Client: The target is the cell division protein ZapA from Bacillota: MSSQANRVEVEILGEHYTLKGHESPEYMLMVAHQVNKRMNEIRQRNNKLSLNKVAVLSAINLVDELIKLQQEYNNLLQMIEPEKTNCSAE

The starting binder is a nanobody: QVQLVESGGGLVQAGGSLRLSCGASGTINDDTVMGWYRQASGKQRELVASIVNESMKAYADSVKGRFTISRDNAKNTVYLQMNSLKPEDTAVYYCKALIYRGGRLIDYWGQGTQVTVSS

This is the structural model for those sequences.
Amino acid sequence: MSSQANRVEVEILGEHYTLKGHESPEYMLMVAHQVNKRMNEIRQRNNKLSLNKVAVLSAINLVDELIKLQQEYNNLLQMIEPEKTNCSAE
Amino acid sequence: QVQLVESGGGLVQAGGSLRLSCGASGTINDDTVMGWYRQASGKQRELVASIVNESMKAYADSVKGRFTISRDNAKNTVYLQMNSLKPEDTAVYYCKALIYRGGRLIDYWGQGTQVTVSS
Repeated sequence: MSSQANRVEVEILGEHYTLKGHESPEYMLMVAHQVNKRMNEIRQRNNKLSLNKVAVLSAINLVDELIKLQQEYNNLLQMIEPEKTNCSAE
Repeated sequence: QVQLVESGGGLVQAGGSLRLSCGASGTINDDTVMGWYRQASGKQRELVASIVNESMKAYADSVKGRFTISRDNAKNTVYLQMNSLKPEDTAVYYCKALIYRGGRLIDYWGQGTQVTVSS
């Protein structure tokens, strides 16, 4: 009742997709736009790559960025809430 | 900073057409999602249409086939062509810019323009 799936039309590397989700349509459009930019940058650097390889490389790059961001987030949390080093672990 | 100014609202008969314009001052680029929202009296503000470019658009189900969003980057302007207007389309229409910059999502809103559809 209070939420309704939203639908946006996007184009990524020349292929058309309908995305459905509960995020705002603008957010979904923004995310799709950023994906398209990353995939085009990969294809520009190596214009012989297939669409599938560009997609896989894009996903690899995104997961790498995510892992690194989570590591930095965890490091910042330890600076704010040092684990047992301040209170001696048993 | 971005300032958004809407124009083109007014009173129109049911079945008629209006074209809303939203002029932007400030930096608008291909990383900006432009959109139109509306708020009818006593209701929550709802998305009407959004655009990044001609291949990336979204419409509310209630306006599909009747409304068309378009964008002229050279003029820094977004349009909403509203055809086959119904009394239910009566609302204040707001222009919005969603900008992704430096890892942040930043919203800018216009002041709104009234559209009134009479039967």

Where do they meet?

Consultant: On a helical face of ZapA running from P25 to K37, and a neighboring strand from R7 to E11. Numbering is sequential along each chain, without an antibody scheme. All structures and effects here come from computation, not experiment.

The binder's CDR1 lies against the helix, with D31 pairing with target K37. CDR2 spans helix and strand, while CDR3 covers target E26, Y27, M30 and Q34. Binder Y37 and K96 give target E26 a hydrogen bond and a salt bridge.

Client: What does V52I/L98F/I99V do?

Consultant: It is favored by the calculation and becomes the parent sequence. In CDR3, L98 touches only target E26, whereas the broader F98 ring also covers Y27 and M30, a plausible source of the gain. Binder I52 keeps target H33 but loses L29, and V99 makes no lasting contact.

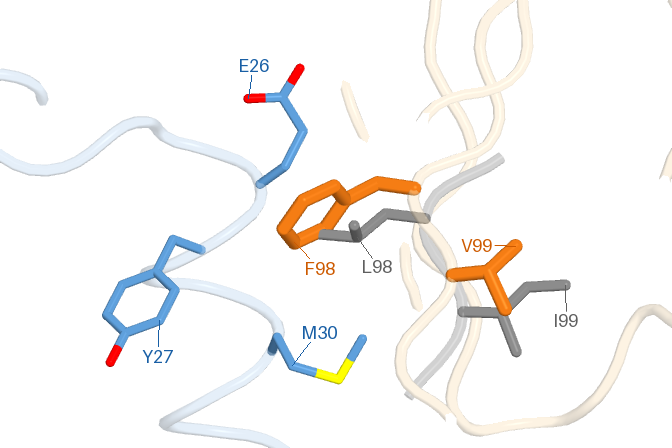
L98F and I99V beside target E26, Y27 and M30, with old side chains gray, new ones orange and target residues blue. Here and below, any dashes link polar atoms that lie close in one sampled model; the discussion ignores those that don't recur across predictions.

Client: And V33H in CDR1?

Consultant: The calculation strongly disfavors it, finding no reliable pose. Binder V33 sits against target E26, L29 and M30, and a larger, polar ring probably fits that mostly greasy spot poorly.

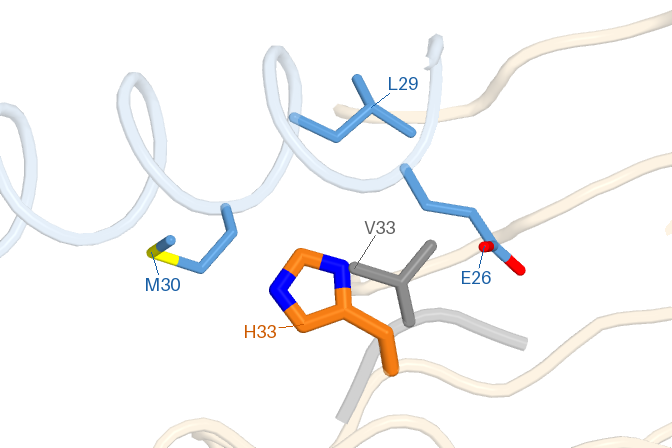
V33H with target E26, L29 and M30.

Client: What about D31Y/V33Y/Y100F?

Consultant: This variant is computed to be very unfavorable, with no dependable placement. It removes binder D31's salt bridge to target K37 and again puts a ring at binder position 33. Either could be responsible, and Y100F cannot be judged separately.

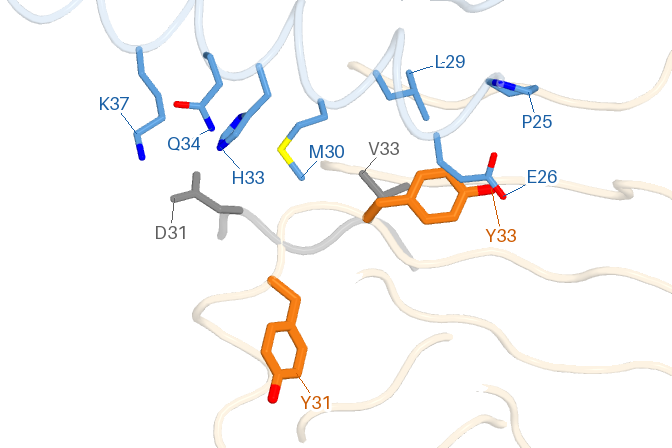
V33Y and D31Y laid onto the parent's pose, near target E26, M30, H33 and K37.

Client: Y100I by itself?

Consultant: The calculation is essentially indifferent, so the parent sequence stays. Binder Y100 touches target M30 and Q34, and isoleucine keeps only M30. Binder D31 also loses its hydrogen bond to Q34, suggesting that these Q34 contacts are dispensable.

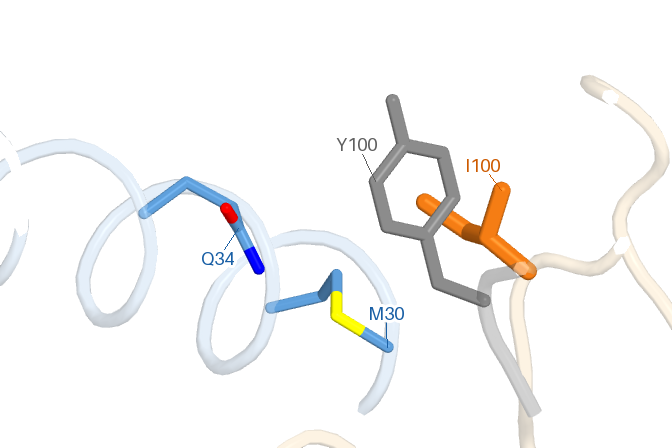
Y100I with target M30 and Q34.

Client: How does D31L/M56W fare?

Consultant: It is heavily disfavored, and no convincing complex emerges. Leucine cannot replace binder D31's polar bonds to target H33, Q34 and K37. Tryptophan may also be too bulky where binder M56 lies among target V10, A32, H33 and N36.

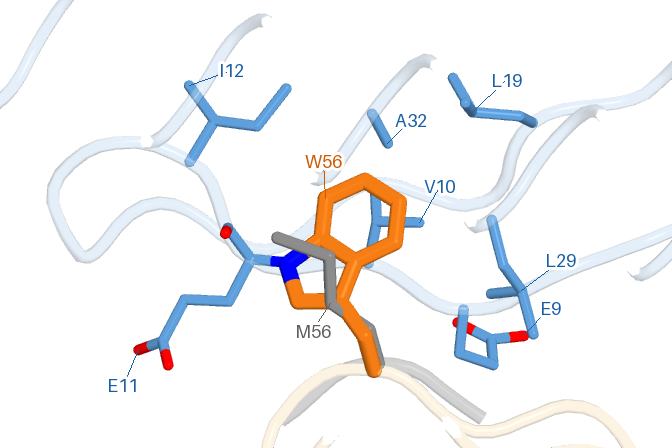
M56W laid onto the parent's pose, near target V10, L29 and A32.

Client: And D31N/A58Y?

Consultant: The pair is computed to be favorable and is carried forward. Binder N31 gives up the salt bridge but hydrogen-bonds to target Q34 and K37. In CDR2, A58 reaches only target V8, while Y58 spans V8 and P25. That added nonpolar coverage may outweigh the loss of binder K57's backbone bond to target E9.

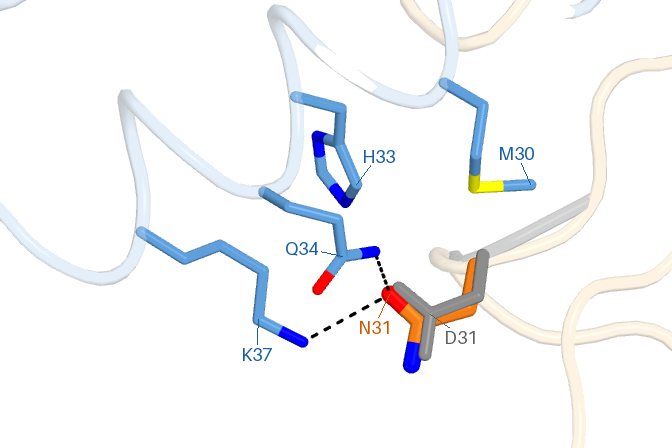
D31N with target M30, H33, Q34 and K37.

Client: What comes of N53L/F98W?

Consultant: It is computed to be neutral and is not kept. Binder L53 rests on target H33, which asparagine only grazes, but W98 lacks phenylalanine's contact with target M30. Gains and losses may cancel.

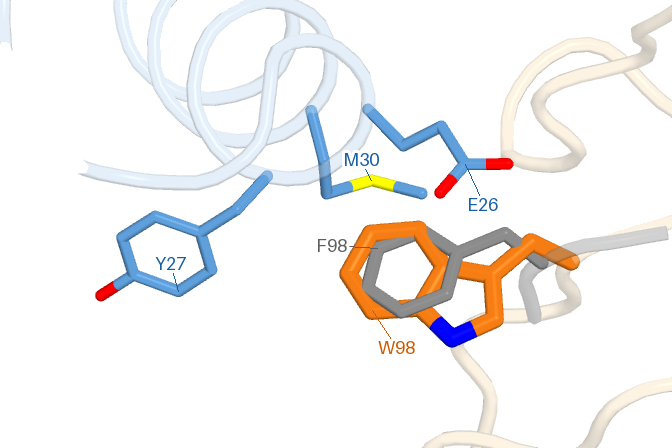
F98W with target E26, Y27 and M30.

Client: S50I/Y58M, both in CDR2?

Consultant: The calculation sees little difference, so the parent sequence stands. Binder I50 meets target P25, E26 and L29, where serine makes scant contact, and M58 still spans target V8 and P25. The extra packing brings no net predicted benefit.

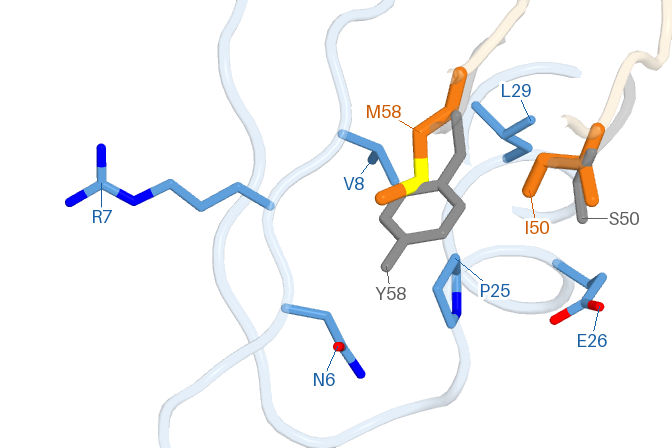
Y58M and S50I near target V8, P25, E26 and L29.

Client: What about Y100N?

Consultant: The calculation favors this substitution, giving a new parent sequence. Both side chains touch target M30, while binder V33 loses target L29 and binder I52 loses target M30. The contacts do not explain the gain.

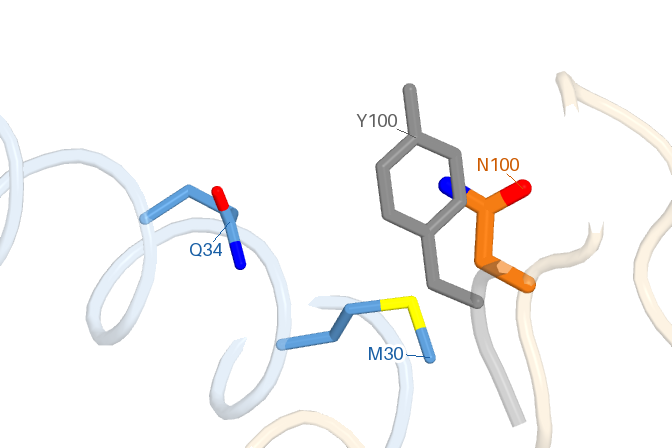
Y100N with target M30 and Q34.

Client: Suppose two positions revert, with N31D/I52V?

Consultant: The result is computed to be about even, and N31 and I52 stay. Binder D31 regains the salt bridge to target K37 but lacks the bond to Q34, and V52 touches target L29 as well as H33. Either pairing appears to serve.

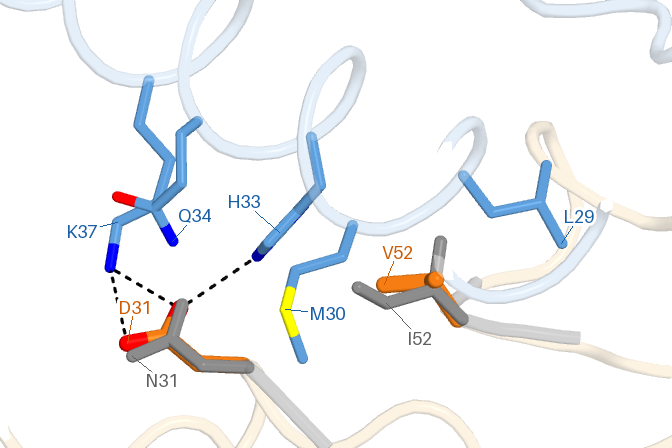
N31D and I52V near target L29, H33, Q34 and K37.

Client: And V33M/S55G?

Consultant: That is disfavored by the calculation. Binder M33 adds target L29, but nearby binder D30 loses its bonds to target H33 and K37, and N31 its bond to Q34. The longer side chain may displace CDR1. G55 also trades serine's contacts with target E11 for a bond between backbones, so the cause is uncertain.

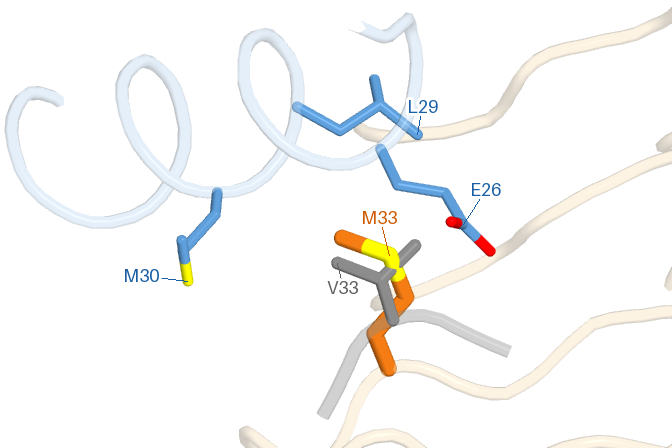
V33M with target E26, L29 and M30.

Client: What happens with S55G/Y58E/F98Y?

Consultant: A strongly unfavorable result is computed. Binder G55 hardly reaches target E11, and E58 loses target P25 while placing a charge against nonpolar V8. Y98 retains phenylalanine's partners, so I suspect the CDR2 substitutions.

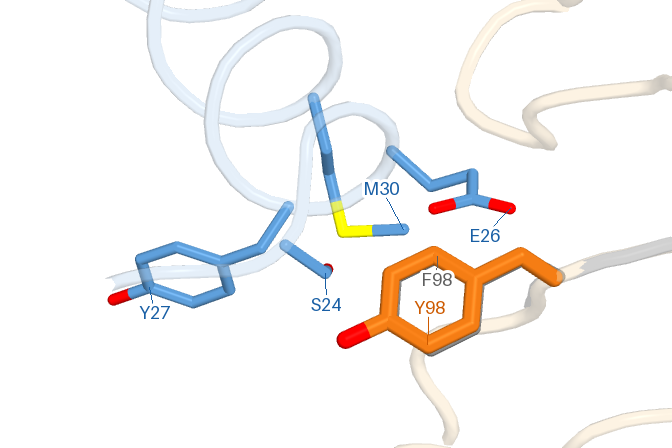
F98Y with target S24, E26, Y27 and M30.

Client: I51T/L105I?

Consultant: It is computed to be unfavorable. Binder position 51 only brushes target L29 either way. In CDR3, L105 leans on target Y27, whereas I105 loses it and merely skims M30. That may be the cost, though threonine could also unsettle the binder's fold.

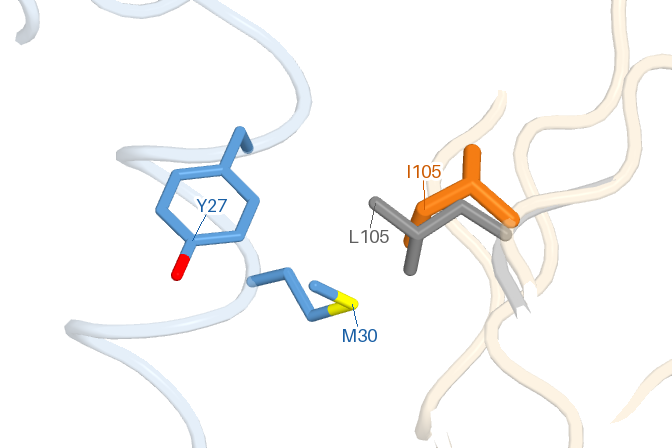
L105I with target Y27 and M30.

Client: What if Y58A/F98L/V99I restores those starting residues?

Consultant: The calculation disfavors it. Binder A58 loses target P25 and L98 loses target Y27, while position 99 stays marginal. This suggests that the larger side chains at 58 and 98 help, without separating their shares.

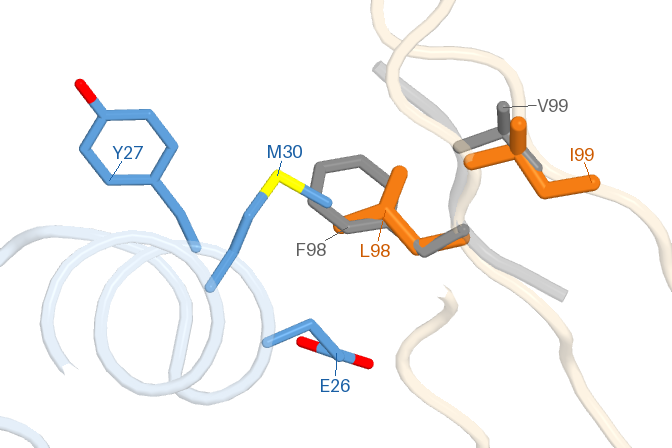
F98L and V99I near target E26, Y27 and M30.

Client: And S50Y/I51N/N53E?

Consultant: This set is sharply disfavored. Binder Y50 and E53 gain hydrogen bonds to target E26 and H33, and N51 drifts from target L29. Meanwhile binder S55 loses target E11 and M56 loses target V10, so CDR2 seems to gain on the helix at the strand's expense.

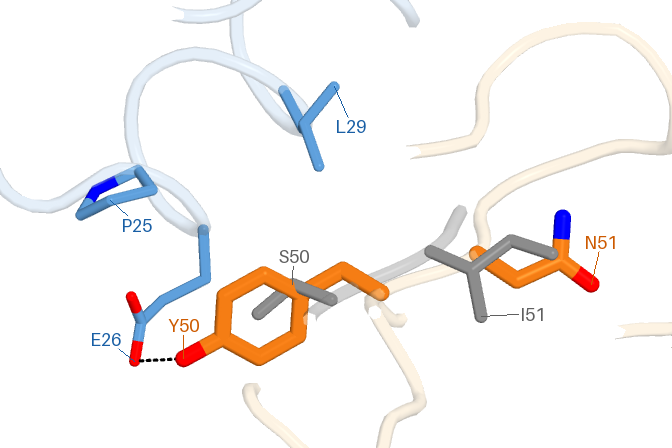
S50Y and I51N near target P25, E26 and L29.

Client: How about M56D?

Consultant: It is computed to make little difference and is not adopted. Binder D56 gives up methionine's contacts with target A32, H33 and N36, but keeps V10 and hydrogen-bonds to the backbone of E11. That bond may offset the lost packing.

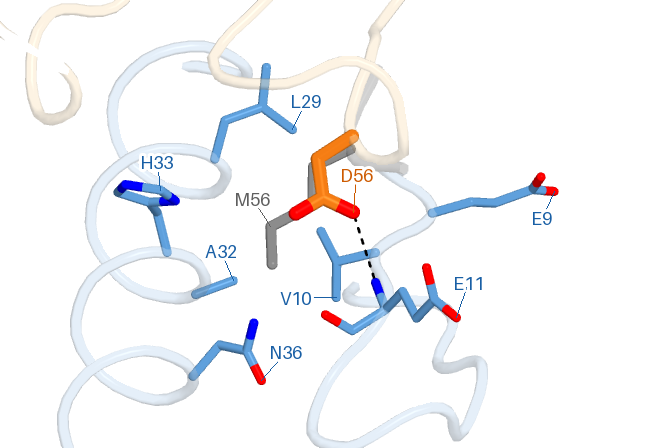
M56D near target V10, E11, A32, H33 and N36.

Client: Which design comes out best?

Consultant: The one carrying D31N/V52I/A58Y/L98F/I99V/Y100N: QVQLVESGGGLVQAGGSLRLSCGASGTINDNTVMGWYRQASGKQRELVASIINESMKYYADSVKGRFTISRDNAKNTVYLQMNSLKPEDTAVYYCKAFVNRGGRLIDYWGQGTQVTVSS

It is strongly favored over the start, though its predicted interface is only moderately confident.

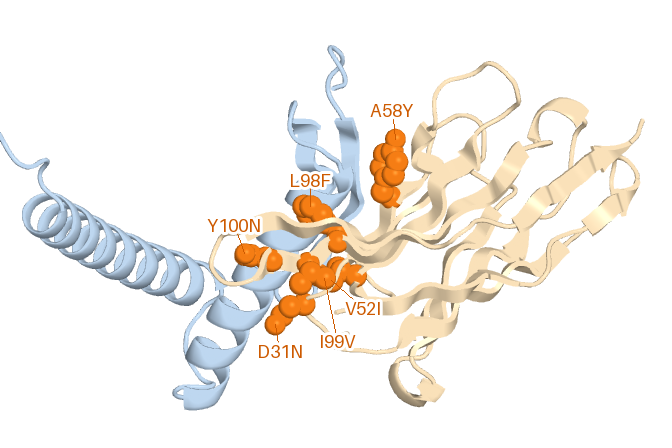
The final complex, with the target pale blue, the binder pale orange and side chains that differ from the start as orange spheres.

Client: So what does this target want from a binder?

Consultant: The predictions favor broad nonpolar coverage: phenylalanine at binder position 98 over target E26, Y27 and M30, leucine at 105 against target Y27, and a large uncharged residue at 58 across target V8 and P25. They favor a compact valine at binder position 33 and asparagine over tyrosine at 100.

Polar anchors surround that packing. Binder D30 and an asparagine or aspartate at 31 face target H33 and K37, and binder S55 and K57 hold the target's strand. Binder Y37 and K96 engage target E26, although no variant tests them.

The predictions argue against a ring at binder position 33. Less certainly, since these substitutions come in combinations, they discourage hydrophobic residues at 31, tryptophan at 56, glycine at 55, a negative charge at 58, and anything that pulls CDR2 off the strand.